# Reading a minibinder interface, residue by residue

The target is a 4-hydroxybenzoyl-CoA thioesterase/acyl-CoA thioester hydrolase from Gammaproteobacteria.

Target sequence: MSEPFSIPIRVYIEDTDAGGIVYYVNYLKYMERARTELVRALGYDKPAMPQQGLLLVVHSAEVQYRRSAILDDQLRASASIGKLGRAAITFEQKIWRGDEIICEGVVKVACVDDASRKPCALPETIYQALKAASQ

Starting minibinder: GPPYEDNGRLTLRIDGNTITILMKASPEFYDEQVHFLQSFVDYVESLDVENLVVNVEVDTSELSEEQRRVIEELAERIRRAAER

Backbone model:
């Protein structure tokens, strides 16, 4: 079983409260970066850019918080494709500190036409790349 | 679908404009759980979002009476912060 795609994350002071503990909503930001970079690595150079008039937006998420991260922690945020539809991608994601999972979640992302704000199909090239990566 | 390992500590669900916090409070994680709720009160109070709904569901059955009162008071503050 290959390792899932991941990116390094350094916790900066802007991510933390006065005590140096990461605001829990910022874990969603780390997960979003991981999804963006996965899609970029699959050949979609401008993910979530409206150049073709579409956006990838979170439809729903469920996240489990296990341990707090603190200022200057070195984390890794992972993303893998759990379910692929024509207009939505369900990602399975984890945030690691060393070998320990400190946060994990399932995040459903919808492809949305920027102008109409309605769901739309993923472009064929990215859909095929995602399909290949999920196999 | 994975992975509610350590289920019952803290789950955040987002669905549209609705945020749900599910927490099984425990004496072992009490300090972290208070910190989470305090931080989330501050966060929600700072938001300028129309039609935000925040649901908070906390199981305090394992806590002492005093710990329970603290957790439940924070949960109520989060609910009230979202009602605007």
């Amino acid at each position: 079983m290959s390792e899932p795609f991941s990116i390094p994350i350094r916790v900066y002071i802007e991510d933390t409260d006065a005590g140096g503990i990461v605001y829990y909503v910022n874990y969603l930001k780390y997960m979003e970066r991981a999804r963006t970079e996965l899609v970029r690595a699959l050949g979609y150079d401008k993910p979530a850019m409206p150049q073709q008039g579409l956006l990838l937006v979170v439809h729903s998420a469920e996240v489990q918080y296990r341990r707090s991260a603190i200022l200057d922690d070195q984390l890794r945020a992972s993303a893998s494709i759990g379910k692929l539809g024509r207009a939505a991608i369900t990602f399975e994601q984890k945030i690691w500190r060393g070998d320990e999972i400190i946060c994990e979640g399932v995040v459903k992302v919808a492809c949305v036409d920027d102008a109409s704000r309605k769901p739309c199909a993923l472009p064929e090239t990215i859909y095929q790349a995602l399909k290949a990566a999920s196999q | 679908g994975p992975p509610y390992e350590d289920n019952g500590r803290l789950t955040l669900r987002i669905d549209g404009n609705t945020i749900t916090i599910l927490m099984k409070a425990s004496p072992e994680f009490y300090d972290e759980q208070v910190h989470f709720l305090q931080s989330f009160v501050d966060y929600v109070e700072s938001l300028d979002v129309e039609n935000l709904v925040v649901n908070v569901e906390v199981d305090t059955s394992e806590l002492s009476e005093e710990q329970r009162r603290v957790i439940e008071e924070l949960a109520e503050r989060i609910r009230r912060a979202a009602e605007r």

Every structure and outcome here is a computational prediction, and none has been tested in the lab.

## The binder's first strand and the loop before it

Should we expect L12Y and I14G to leave binding intact? Binder L12 and I14 make backbone hydrogen bonds with target V63 and A61, respectively, and L12 also rests against target Y65.

No, predicted binding is far worse, and the starting design remains the current lead. The variant has no reliable bound position, so there are no new contacts to read. Tyrosine may crowd the interface, or flexible glycine may loosen the strand.

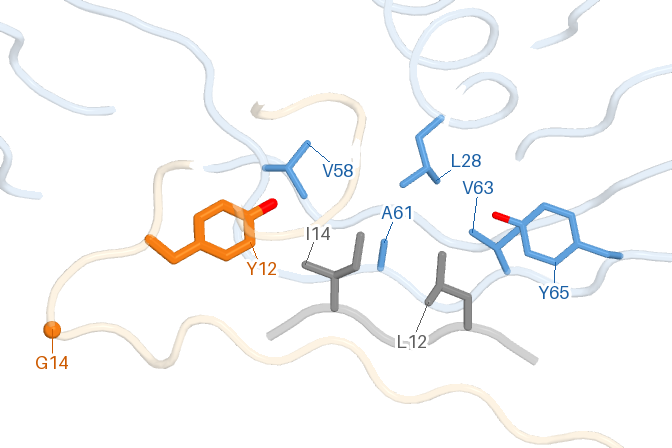
L12Y and I14G overlaid on the earlier pose, with old side chains gray, new ones orange, and target L28, A61, V63 and Y65 blue. Throughout, dashed lines are the polar contacts of just the one model drawn; the text counts only contacts that most of the models share.

How do E5L and L10G alter the interaction? Binder E5, in a loop, only grazes target R66, while L10 meets target Y65 with both its side chain and a backbone hydrogen bond.

The modelled interaction is greatly enhanced, and both changes enter the current lead. L5 lies against target Q64, and G10 keeps the backbone bond. Binder R9 gains packing and a backbone bond with target Y65, and binder S39 bonds to the backbone of target Y24. Removing the leucine at position 10 may let the strand settle closer, though either change could be responsible.

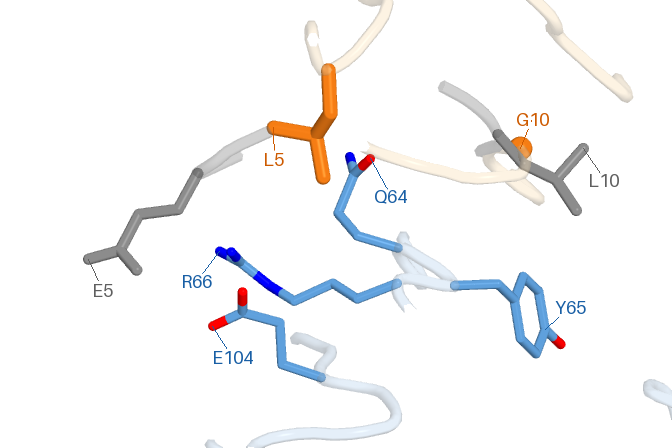
L10G and E5L beside target Q64, Y65, R66 and E104.

## Along the strand and the first helix

Are T11I and Y43I worth making? The binder's T11 touches and hydrogen-bonds to target Q64, while Y43, on its first helix, leans on target V25.

Probably not, as binding is predicted to fall sharply. I11 contacts target E62 and Q64, and I43 still reaches V25, but the hydrogen bonds from binder positions 11 and 39 disappear. Losing threonine's hydroxyl may matter, as may placing isoleucine, which branches close to the backbone, in a helix.

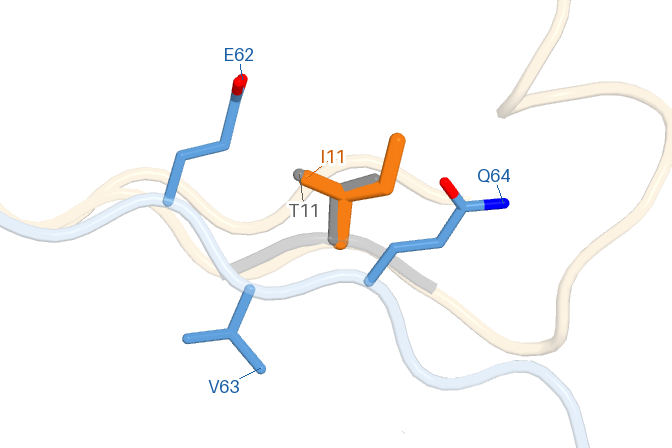
T11I with target E62, V63 and Q64.

Do D15H and F36W hurt binding? On the binder's strand, D15 brushes target H59 and S60, and on its helix, F36 nestles against target Y24 and Y65.

Yes, they are predicted to hurt. H15 now rests on target S60, and W36 keeps both tyrosine partners, so the contacts do not explain the decline. The larger tryptophan may simply fit less comfortably.

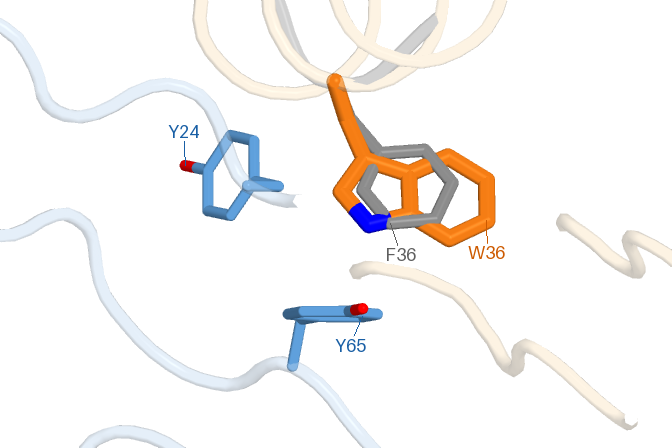
F36W next to target Y24 and Y65.

Are L5K and L12R bad news? In the current lead, L5 touches target Q64, while L12 sits against target L28 and shares a backbone bond with V63.

Yes, the prediction is much worse, and the binder cannot be placed with confidence. A plausible cause is the cost of burying charged arginine beside the greasy L28, although the lysine may contribute too.

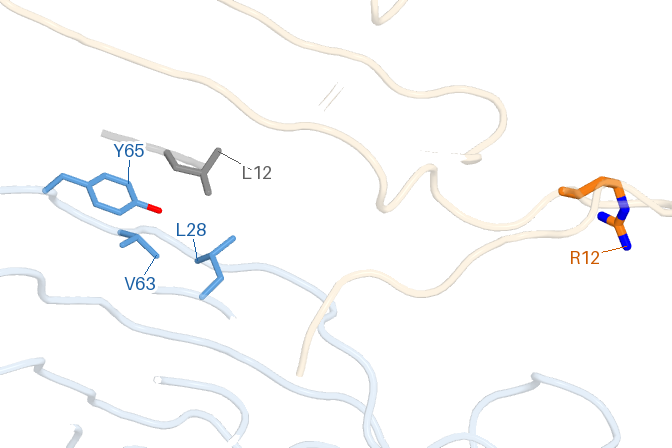
L12R overlaid on the earlier pose, near target L28, V63 and Y65.

Would T11I with L12F shift binding or leave it alone? Binder T11 supplies a hydrogen bond to target Q64, and L12 a hydrophobic contact with target L28.

Predicted binding shifts for the worse. F12 keeps its backbone bond and reaches target Y65 as well as L28, while I11 touches target E62 and Q64 without the hydrogen bond. Both designs containing T11I fall behind, which casts suspicion on the missing hydroxyl without isolating it.

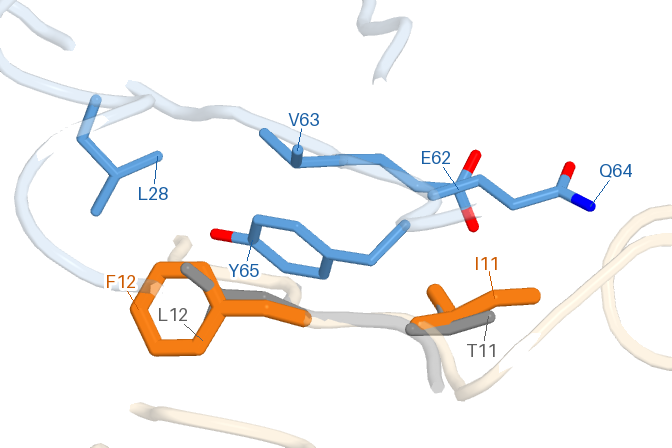
L12F and T11I among target L28, E62, V63, Q64 and Y65.

What do D15E and H35N do to the interaction? Binder D15 hardly meets the target. H35, on the binder's helix, touches target D17, I21, Y23 and Y24, and hydrogen-bonds to D17 and the backbone of V22.

The computed interaction is diminished. E15 picks up target S60, but N35 retains only a glancing contact with Y24. Asparagine is probably too small to fill the space beside this target loop.

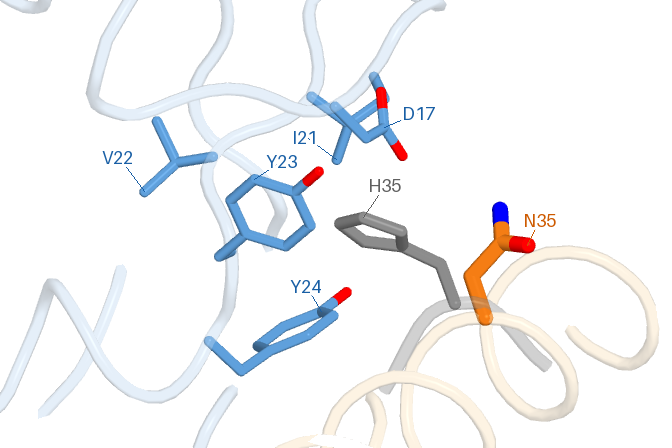
H35N facing target D17, I21, V22, Y23 and Y24.

Is there anything to gain from F40Y and Y43V? On the binder's helix, F40 lies against target Y24 and Y65, and Y43 against target V25.

Probably not, since a large loss of binding is predicted. Y40 trades its packing for a hydrogen bond to Y65, V43 still touches V25, and binder S39 loses its hold on Y24. The added hydroxyl and the smaller valine may together seat the helix less snugly.

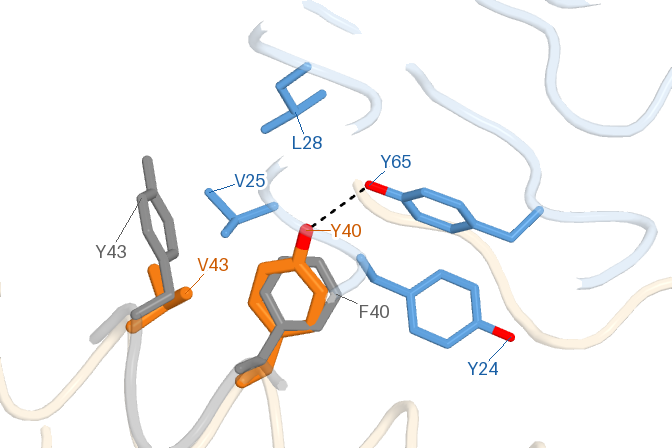
F40Y and Y43V with target Y24, V25, L28 and Y65.

Does binding suffer with G10V and R13H? Binder G10 bonds to target Y65 through its backbone, and R13 forms a salt bridge with target E62.

Yes, it is predicted to suffer badly. H13 loses the salt bridge. V10 adds packing on Y65, but the backbone bond from binder R9 and the hydrogen bond from S39 vanish, and binder L12 moves from target L28 to Y65. This resembles the starting design with its L10, suggesting that a side chain here props the strand away.

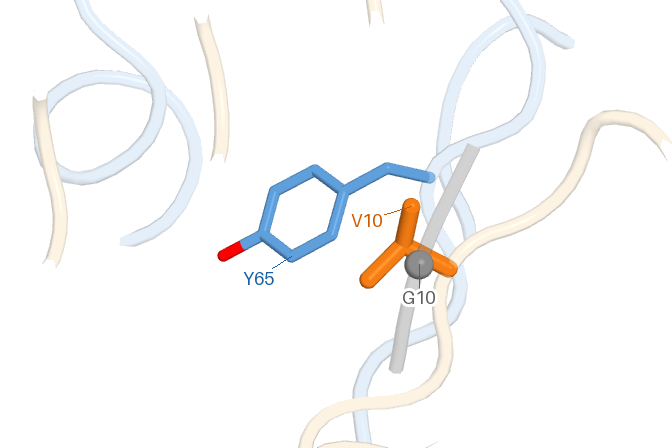
G10V beside target Y65.

## Around the target's loops

Do G10D and E32Y spell trouble? Binder G10 pairs with the backbone of target Y65, and E32, on the helix, hydrogen-bonds to target S68.

Yes, expected binding drops steeply, and no dependable complex emerges. Aspartate may force bulk and charge into a tight spot, while tyrosine may be unable to reproduce glutamate's bond.

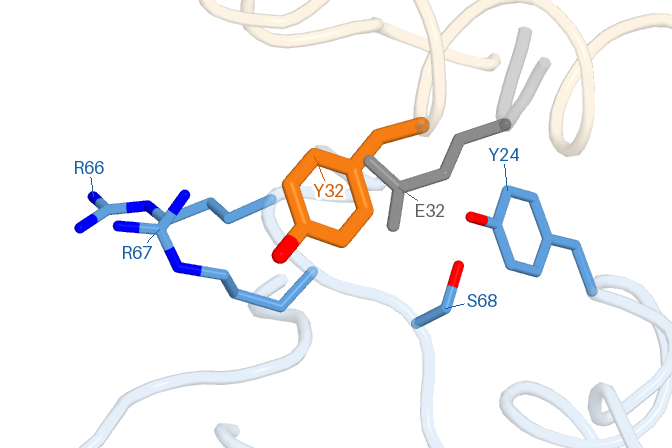
E32Y near target Y24, R66, R67 and S68.

Should we expect R9I and H35F to make a difference? Binder R9 runs along target Y65, R66 and R67, bonding to the backbones of the first two but bringing its positive charge near that of R67. Binder H35 hydrogen-bonds to target D17 and V22.

Yes, predicted binding is far better, and both changes join the current lead. I9 keeps the backbone bond with Y65 and adds contact with target Y24. F35 gives up the hydrogen bonds and lies across target D17 and I21 through Y24. Binder F29 and E32 also gain packing on target R67 and S68, respectively. Relief of charge repulsion and better hydrophobic packing are both plausible reasons, and this design cannot separate them.

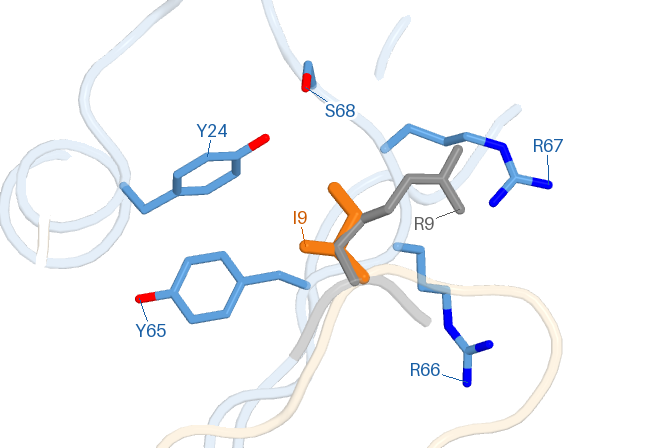
R9I among target Y24, Y65, R66, R67 and S68.

How do L12F and F35R affect the interaction? Binder L12 rests on target L28, and F35 covers target D17 and I21 through Y24.

They leave the modelled interaction about the same, so the current lead stays. F12 preserves leucine's contacts, while R35 touches I21 and forms a salt bridge with D17. That charge pairing may make up for the lost ring, though the two changes could also offset each other.

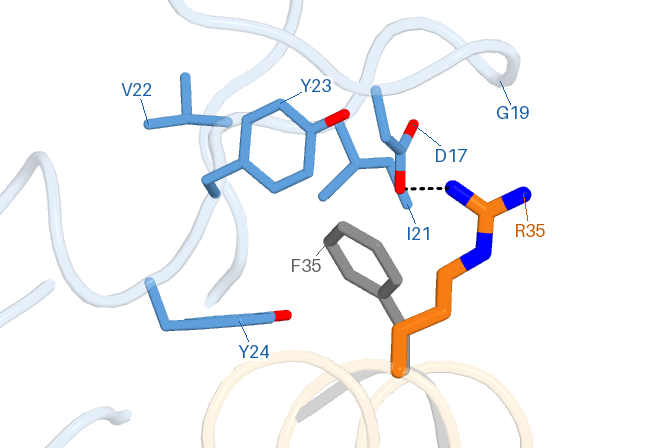
F35R with target D17, G19, I21, V22, Y23 and Y24.

## Across the strand pairing and its flanks

Would G16N and Y43F pay off? G16, in the loop after the binder's strand, makes a backbone bond with target H59, and binder Y43 contacts target V25.

Not for binding, where little difference is expected, and neither change is kept. Both contacts survive. Since the designs with isoleucine or valine at position 43 fare much worse, the aromatic ring may matter more than its hydroxyl.

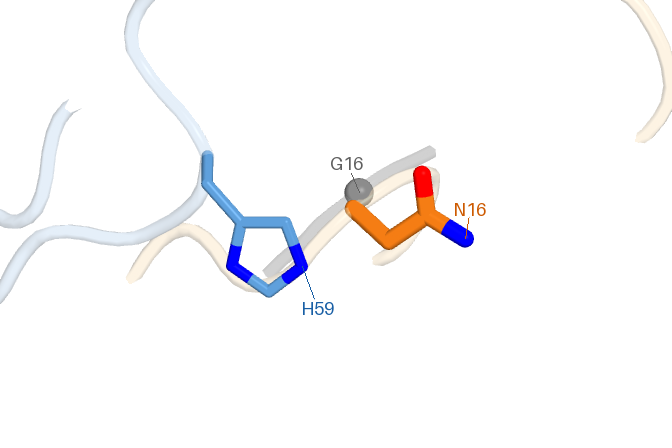
G16N beside target H59.

Is there any harm in D6W and S39I? Binder D6, in a loop, skims target R66, and S39, on the helix, now has only faint contact with target Y23 and Y24.

Yes, predicted binding weakens. W6 finds no lasting partner, and although I39 presses on Y23, binder F35 loses contact with target V22. Extra bulk at position 39 may displace its neighbor one helical turn away.

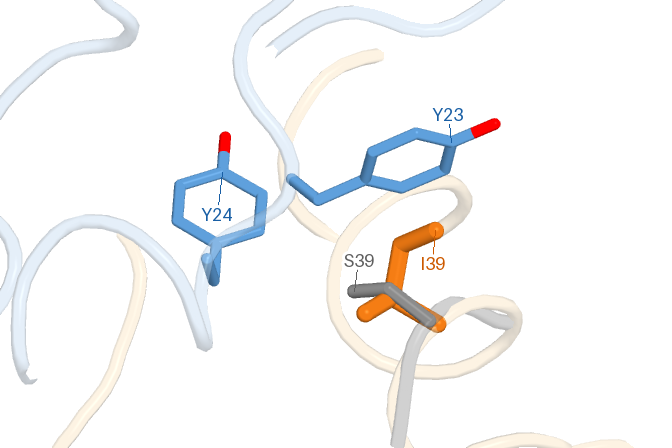
S39I next to target Y23 and Y24.

Would L12P and F36W be unwelcome? Binder L12 touches target L28 and pairs with the backbone of V63, while F36 contacts target Y24 and Y65.

Very much so: computed binding is far poorer, with no convincing docked arrangement. Proline lacks the backbone hydrogen used in strand pairing, making it a likely culprit, though F36W also appears in an earlier design that lost ground.

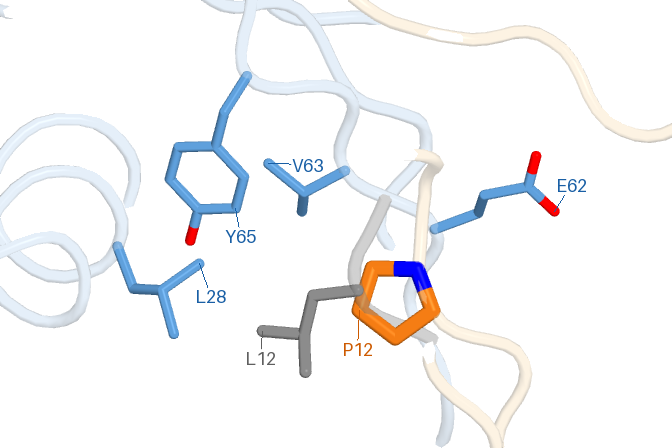
L12P overlaid on the earlier pose, near target L28, E62, V63 and Y65.

Will binding hold steady with L5S and I14G? Binder L5 lies against target Q64 and R66, and I14 makes a backbone bond with target A61.

No, it is predicted to decline. S5 has no consistent contact, while G14 keeps the bond. Lost loop packing or a floppier strand could explain it. Because this design still docks with I14G, L12Y probably contributes to the larger loss when those two are paired.

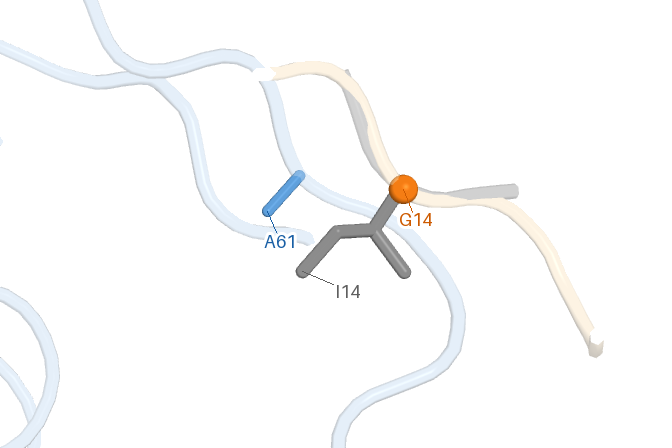
I14G beside target A61.

What happens to the interaction with I9W and E32F? Binder I9 fits against target Y24 and Y65 through R67, and E32 hydrogen-bonds to both the side chain and backbone of target S68.

It is greatly diminished in the prediction. W9 keeps those neighbors and adds a hydrogen bond to Y24, but F32 touches S68 without either bond. Binder F29 loses target R67, and binder N7 rearranges its hydrogen bonds. The missing polar anchor may be costly, or tryptophan may crowd the target's loop.

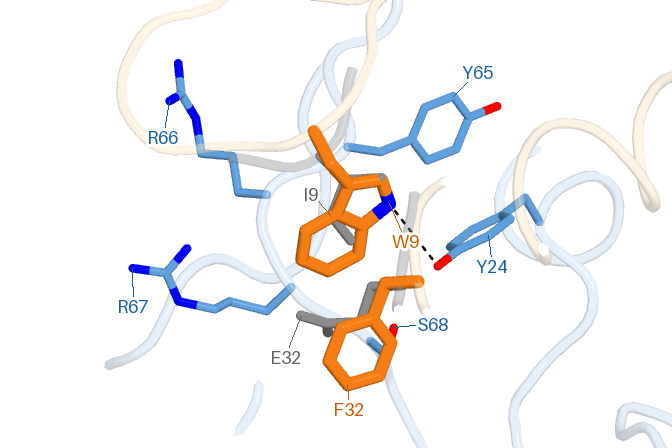
I9W and E32F among target Y24, Y65, R66, R67 and S68.

## The whole interface

The best design overall carries E5L, R9I, L10G and H35F. Its predicted binding is far better than that of the starting design, and its interface is modelled with confidence.

Final sequence: GPPYLDNGIGTLRIDGNTITILMKASPEFYDEQVFFLQSFVDYVESLDVENLVVNVEVDTSELSEEQRRVIEELAERIRRAAER

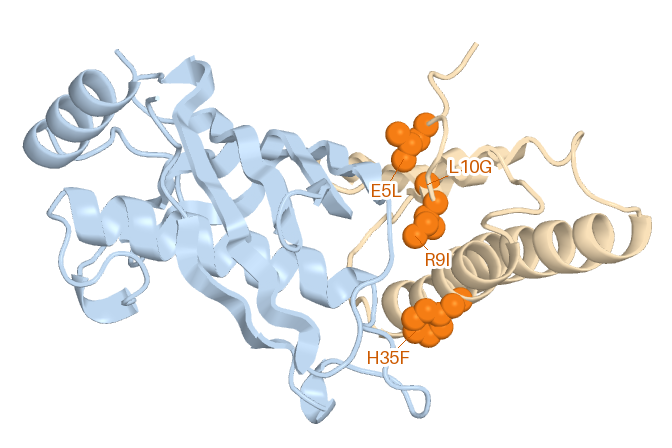
The final complex, with the target pale blue, the binder pale orange, and side chains that differ from the start as orange spheres.

Since the changes come in pairs, preferences at single positions are inferences. The predictions favor a binder strand that pairs with the target's, using backbone bonds from binder positions 9, 10, 12, 14 and 16 to target Y65, V63, A61 and H59. In and around that strand, they favor leucine at 5, a medium-sized hydrophobic residue at 9, glycine at 10, threonine at 11, leucine or perhaps phenylalanine at 12, and isoleucine at 14. Arginine at 13 complements target E62.

On the binder's helix, they favor glutamate at 32 to bond with target S68, and phenylalanine or possibly arginine at 35 to meet the loop around target D17. Phenylalanines at 36 and 40 suit target Y24, and an aromatic ring at 43 suits target V25.

The predictions argue against proline, arginine or tyrosine at binder position 12, a side chain at 10, extra bulk at 36 or 39, and small or branched replacements for the rings at 35 and 43. They also discourage giving up the polar contacts at 11, 13 and 32, even when new packing appears elsewhere.